Client: The target is a Bro-N domain-containing protein: MDKALVVFQDKKIRRLWHDNRWFYSVVDIVAILIEQEDFQTARKYWNKLSQRIREEGSEVVTNCHRLRLSVPDGKMRETDCADARSIFRIIQSIPSKKAEVV

The starting nanobody, numbered sequentially, is: QVQLVESGGGLVQAGGSLRLSCAASGFTFSRAYMYWYRQAPGKEREWVAAISPDGDDIRYADSVKGRFTISRDNAKNTVYLQMNSLKPEDTAVYYCNVLYVTSSGELYIYWGQGTQVTVSA

This is the structural model for those sequences.
Amino acid sequence: MDKALVVFQDKKIRRLWHDNRWFYSVVDIVAILIEQEDFQTARKYWNKLSQRIREEGSEVVTNCHRLRLSVPDGKMRETDCADARSIFRIIQSIPSKKAEVV
Amino acid sequence: QVQLVESGGGLVQAGGSLRLSCAASGFTFSRAYMYWYRQAPGKEREWVAAISPDGDDIRYADSVKGRFTISRDNAKNTVYLQMNSLKPEDTAVYYCNVLYVTSSGELYIYWGQGTQVTVSA
Repeated sequence: MDKALVVFQDKKIRRLWHDNRWFYSVVDIVAILIEQEDFQTARKYWNKLSQRIREEGSEVVTNCHRLRLSVPDGKMRETDCADARSIFRIIQSIPSKKAEVV
Repeated sequence: QVQLVESGGGLVQAGGSLRLSCAASGFTFSRAYMYWYRQAPGKEREWVAAISPDGDDIRYADSVKGRFTISRDNAKNTVYLQMNSLKPEDTAVYYCNVLYVTSSGELYIYWGQGTQVTVSA
């Protein structure tokens, strides 16, 4: 209870207003949930998870929207984005990591 | 300030039942997605059950389906986990977890302190 606060303001969770609701970068959320400072590790984790979900016939990844988000060099790149309900389902697939360390 | 306080844990014999509660405060509970996780000694924390804000989407891990029931009472800002037919393998610290998005699009994730459940043979 003391903390474990994940606040958008101080974290790089990219988001986009689309179809009258907020969509969030899935890789950015995965990075926070697995407590991984290395963005590439979070991206690899998501790539493997999403592939496994598709192979199992689940539509949760199909319900992610490929939306264009800005990157530091000013270009726009497509990435998987999800609204809160889709994130709710994706989080279920993420095993707990290192929680006992605290 | 956000608080999640789990209660209802304890020692129970195999085959018994327990009901866990998670009392929430400091955010708009009716907009929150709620989860139960558990962590056994020496193991990674694992997801157990989840429930959407209005209760229309309820999910369970395969290991607890048919034995555990998640529910919520939005008037009391409380989520429950009814655990029936308990097995020694259910022994763990059980954690409440929330995913909450504000009206301005801010995303928050909070963990509770946990409550111990011990199932004896």

Consultant: All structures and binding changes here are computed predictions rather than measurements.

Client: Pick the word for the Y33K variant's predicted binding: stronger or weaker?

Consultant: Much weaker. The binder's Tyr33, in CDR1, rests against Ala84, Arg85 and Phe88 on a target helix. With lysine, no reliable complex emerges. Losing the ring and bringing a positive charge near Arg85 could both hurt.

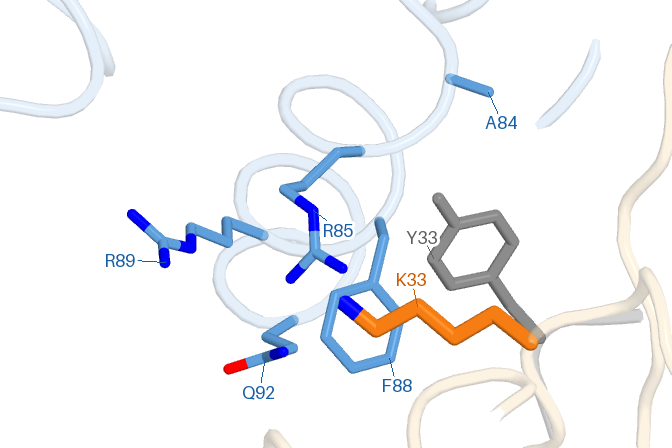
Y33K overlaid on the baseline pose near target Ala84, Arg85, Phe88, Arg89 and Gln92, with the old side chain gray, the new orange and target residues blue. In every panel, a dashed line is a polar contact in that particular model; the text counts only contacts that most of the models share.

Client: Could S104N boost binding?

Consultant: No, predicted binding stays level. This CDR3 residue hydrogen-bonds to the target's Arg15 through its backbone, which asparagine does just as serine does.

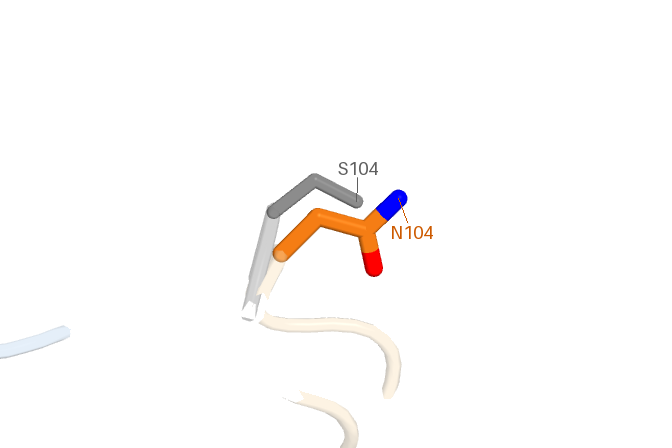
S104N, with no target residue close enough to draw.

Client: So if I introduce S104R, does binding go down?

Consultant: No, it is expected to hold steady. The backbone bond to target Arg15 survives even this long, positive side chain, which probably points away from the interface.

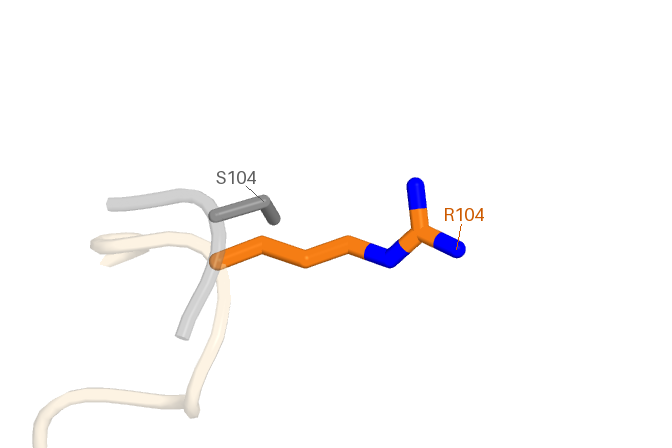
S104R, with no target residue near enough to show.

Client: Weaker or stronger: the binder with Y33T and I109V?

Consultant: Far weaker in the prediction, with no dependable binding arrangement. Threonine removes the ring lying on the target helix, while valine shortens CDR3's Ile109, which only grazes target Leu5, Val6 and Leu33. The ring seems the bigger loss, but this trial cannot separate them.

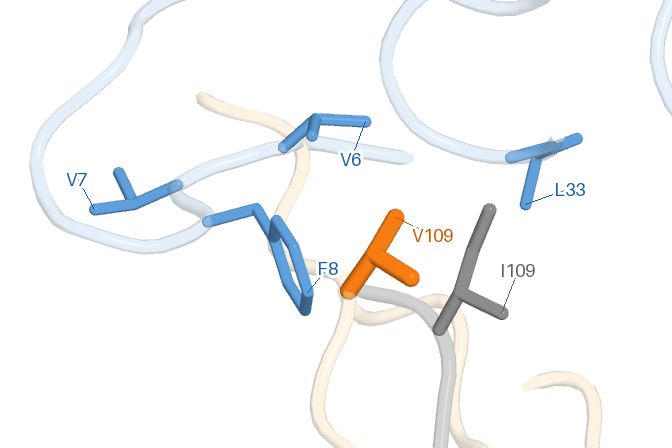
I109V beside target Val6, Val7, Phe8 and Leu33.

Client: Is the Y110F variant a stronger or weaker binder than the baseline?

Consultant: Neither; it is predicted to be on par. Tyr110 in CDR3 brushes target Ala4 and Leu5, and phenylalanine settles against Leu5 without evident benefit. The hydroxyl looks dispensable.

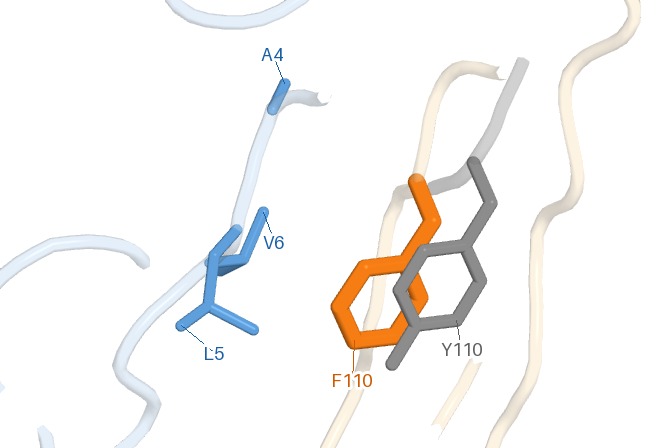
Y110F beside target Ala4, Leu5 and Val6.

Client: Up, down or flat: how does S104T affect binding?

Consultant: Flat, as modelled. Branched threonine also keeps the backbone bond to target Arg15. The starting design remains the baseline.

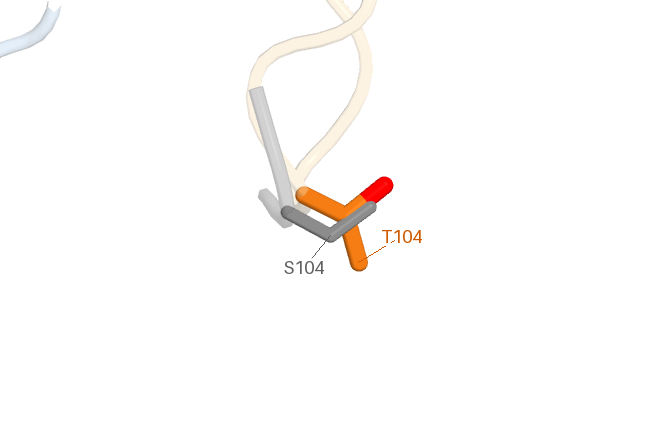
S104T, with no target residue within drawing range.

Client: Which word fits D57E together with S104E: stronger or weaker?

Consultant: Stronger, by prediction, so both changes enter the baseline. In CDR2, Glu57 retains aspartate's salt bridges to target Arg85 and Arg89 and its contact with Phe88. Glu104 retains the backbone bond to Arg15. Longer reach or extra negative charge might suit these arginines, but the unchanged contacts don't explain the gain, and neither change can take sole credit.

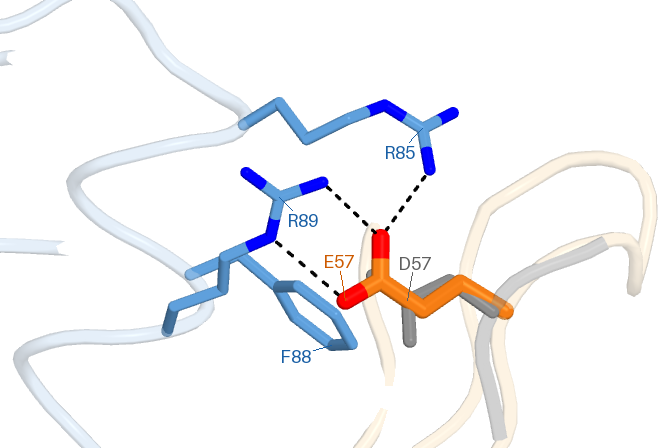
D57E beside target Arg85, Phe88 and Arg89.

Client: Could Y33L strengthen binding?

Consultant: No, it likely reduces binding sharply, and the model finds no convincing complex. Leucine is hydrophobic but lacks tyrosine's flat face against target Ala84, Arg85 and Phe88, so shape seems to matter here.

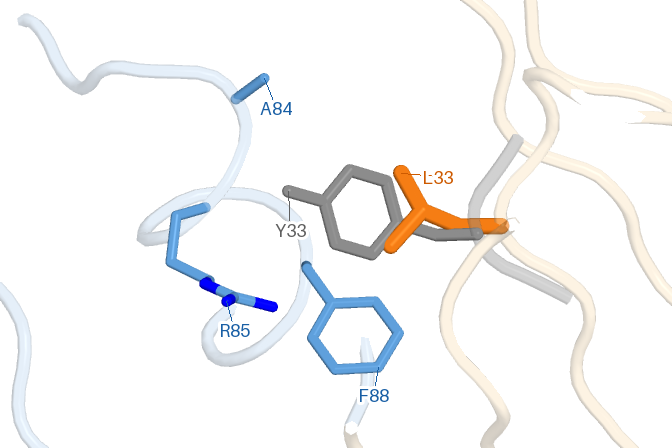
Y33L beside target Ala84, Arg85 and Phe88.

Client: If I introduce G105R, does binding drop?

Consultant: Yes, predicted binding drops steeply. The backbone of Gly105 in CDR3 hydrogen-bonds to target Arg15 and Tyr24, and with arginine no trustworthy pose remains. A side chain may crowd this close approach or disfavor a bend that glycine allows.

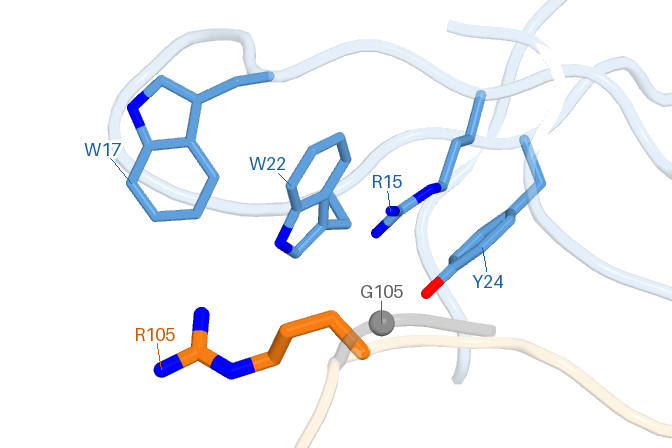
G105R beside target Arg15, Trp17, Trp22 and Tyr24.

Client: Weaker or stronger with I109Q?

Consultant: Neither, in the model. The baseline's Ile109 touches target Leu33 and makes a backbone hydrogen bond to Gln9. Glutamine lies against Phe8 and also bonds to Gln9, while the binder's Ala50 loses contact with target Gln92. The exchanges appear to balance, so the baseline stands.

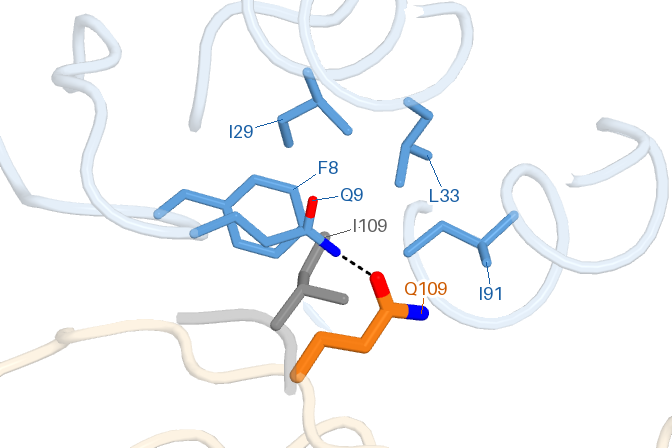
I109Q beside target Phe8, Gln9, Ile29, Leu33 and Ile91.

Client: Is the Y35S variant stronger or weaker than the baseline?

Consultant: It is computed to be stronger, and Ser35 is carried forward. Tyr35 in CDR1 presses on target Phe88 and Ile91 and hydrogen-bonds to the Phe88 backbone, whereas serine hardly reaches Phe88. The binder's Tyr33, Ala50 and Glu57 also shed some packing. However, its Leu107 now meets target Ile87, and its Trp111 meets target Leu33. Removing bulk may let CDR3 sit better.

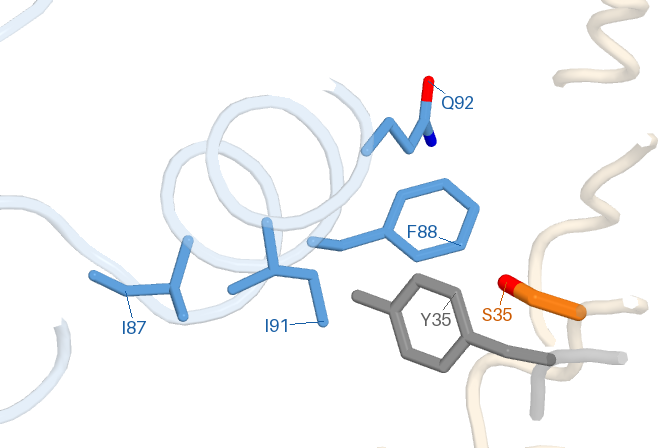
Y35S beside target Ile87, Phe88, Ile91 and Gln92.

Client: Up, down or flat for G105L?

Consultant: Far down, the model predicts. No credible pose is left to preserve glycine's backbone bonds to target Arg15 and Tyr24. Since uncharged leucine fares like arginine, space or backbone geometry is a likelier cause than charge.

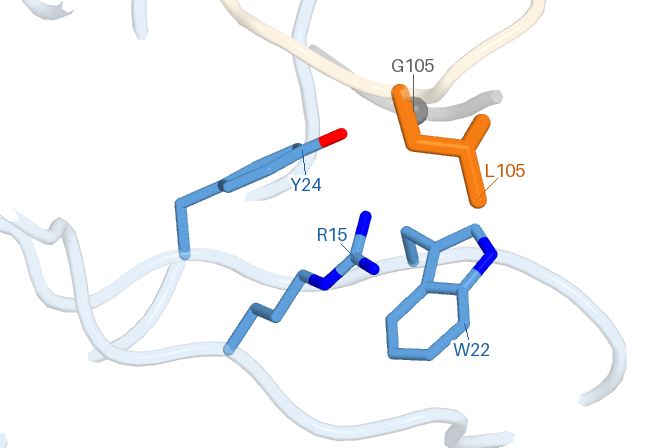
G105L beside target Arg15, Trp22 and Tyr24.

Client: Choose a word for the I109L variant: stronger or weaker?

Consultant: Stronger in the prediction, making this the new baseline. Ile109 by now only skims target Phe8, Ile29, Leu33 and Ile91. Leucine, which branches farther from the backbone, nestles against Phe8 and Ile91.

The binder also shifts. Its framework residues Gln39 and Arg45 engage target Ala99, its Leu107 moves from Ile87 to Phe8, and its Tyr108 and Trp111 release target Phe8 and Leu33. The gain may reflect this whole rearrangement.

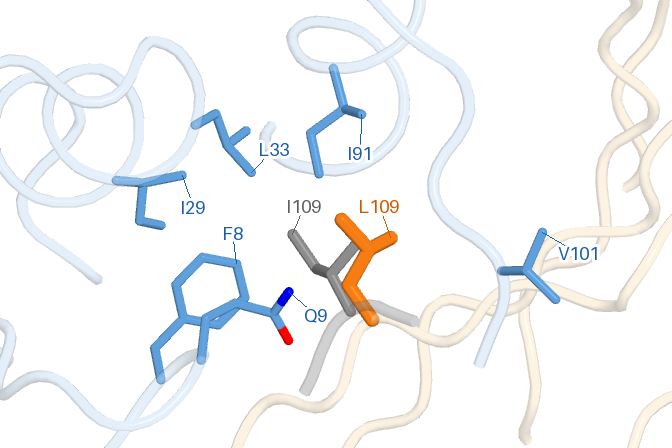
I109L beside target Phe8, Gln9, Ile29, Leu33, Ile91 and Val101.

Client: Could V101P in the binder improve binding?

Consultant: Yes, it likely does, and proline joins the baseline. Valine at this CDR3 position only just reaches target Tyr24 and Ala84, while proline sits against Ala84 and may stiffen the loop in a useful shape. The binder's Leu109 adds contact with target Gln9, though its Gln39 loses a hydrogen bond to the Ala99 backbone.

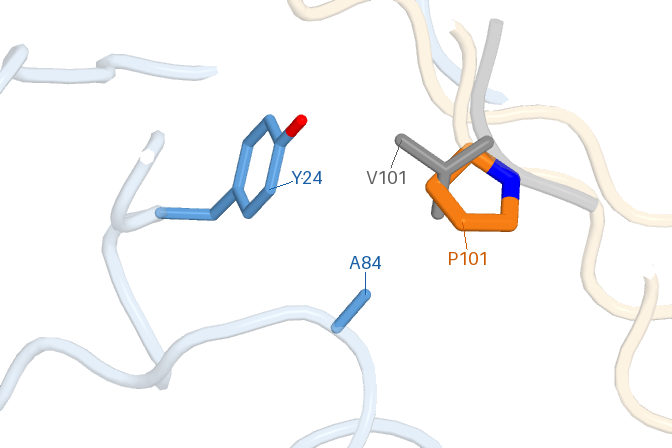
V101P beside target Tyr24 and Ala84.

Client: So with L99Q, does binding go down?

Consultant: Yes, it is expected to fall. Leu99 in CDR3 covers target Ile87, Phe88 and Ile91. Glutamine keeps Phe88 and hydrogen-bonds to the backbone of Ala84 and Phe88, and the binder's Ser103 gains a backbone bond to target Trp22. These polar contacts apparently cannot repay the lost hydrophobic packing on the isoleucines.

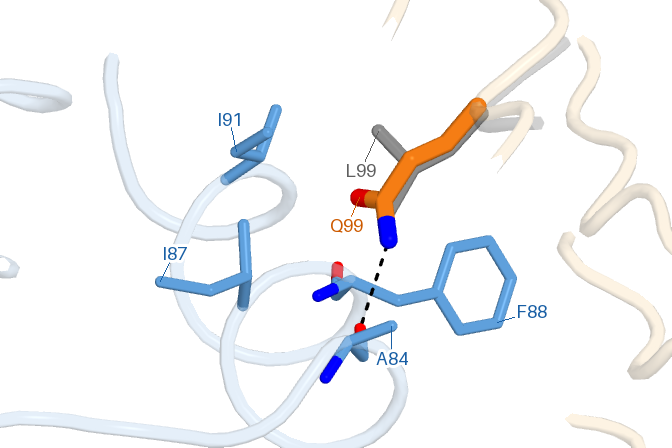
L99Q beside target Ala84, Ile87, Phe88 and Ile91.

Client: Weaker or stronger: the binder with Y33P and P101D?

Consultant: Neither; predicted binding is about equal, so the baseline stays. Pro33 keeps Phe88 but gives up tyrosine's contacts with target Ala84 and Arg85. Asp101 still touches Ala84 and adds packing and a hydrogen bond with target Tyr24.

Elsewhere, the binder's Ser35, Tyr37 and Leu99 gain contacts along the target helix. Its Asp56 and Glu57 lose their bridges to Arg85 and Arg89 respectively, and its Glu106 leaves target Val6. Tyr33 is therefore replaceable in this setting, perhaps through compensation, although the separate effects are unknown.

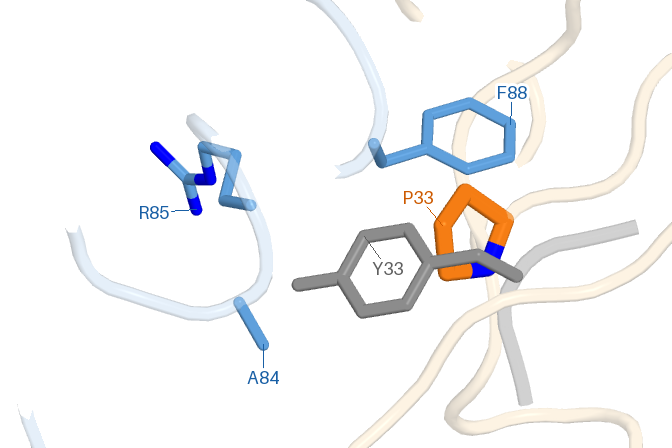
Y33P beside target Ala84, Arg85 and Phe88.

Client: Is the variant with E57Y and P101L stronger or weaker than the baseline?

Consultant: Weaker, as computed. Tyr57 trades glutamate's salt bridges to target Arg85 and Arg89 for packing on Phe88 and Arg89 and a hydrogen bond to Gln92. Leu101 still touches Ala84 but lacks proline's rigidity. The binder's Leu107 regains target Ile87, while its Leu109 loses Gln9. Lost charge pairing, a looser loop or both could be responsible.

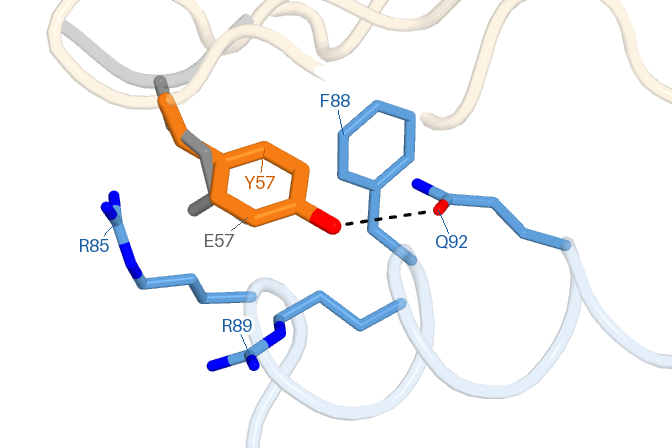
E57Y beside target Arg85, Phe88, Arg89 and Gln92.

Client: Which design comes out best overall?

Consultant: The one carrying Y35S, D57E, V101P, S104E and I109L. It has a confidently modelled interface and is predicted to bind far better than the start: QVQLVESGGGLVQAGGSLRLSCAASGFTFSRAYMSWYRQAPGKEREWVAAISPDGDEIRYADSVKGRFTISRDNAKNTVYLQMNSLKPEDTAVYYCNVLYPTSEGELYLYWGQGTQVTVSA

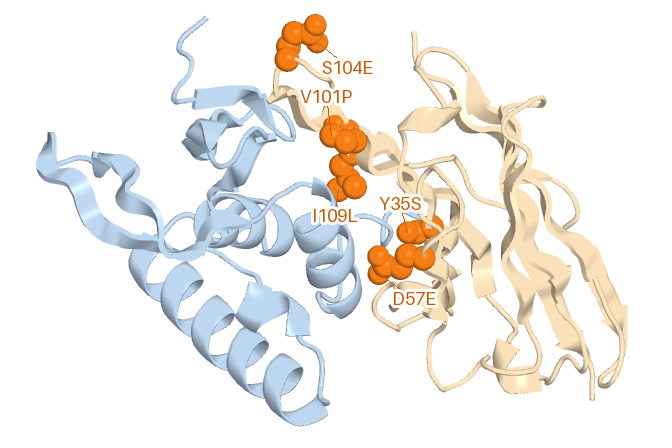
The final complex, with the target pale blue, the binder pale orange and side chains differing from the start as orange spheres.

Client: What does this target want from a binder?

Consultant: The predictions favor hydrophobic cover for the target helix around Phe88, from the binder's Tyr33, Leu99 and Pro101, with a small serine at 35. Acidic side chains at binder positions 56 and 57 pair with that helix's arginines. Leu107 and Leu109 cover target Phe8, while framework Arg45 and Trp47 meet target Ser96 and Gln92.

They also favor glycine at binder position 105, whose backbone bonds to target Arg15 and Tyr24. Its neighbor 104 tolerates varied polar side chains. They argue against bulk at 105, polar glutamine at 99 and lysine or leucine at 33, and suggest caution about giving up the charge at 57 along with the proline at 101.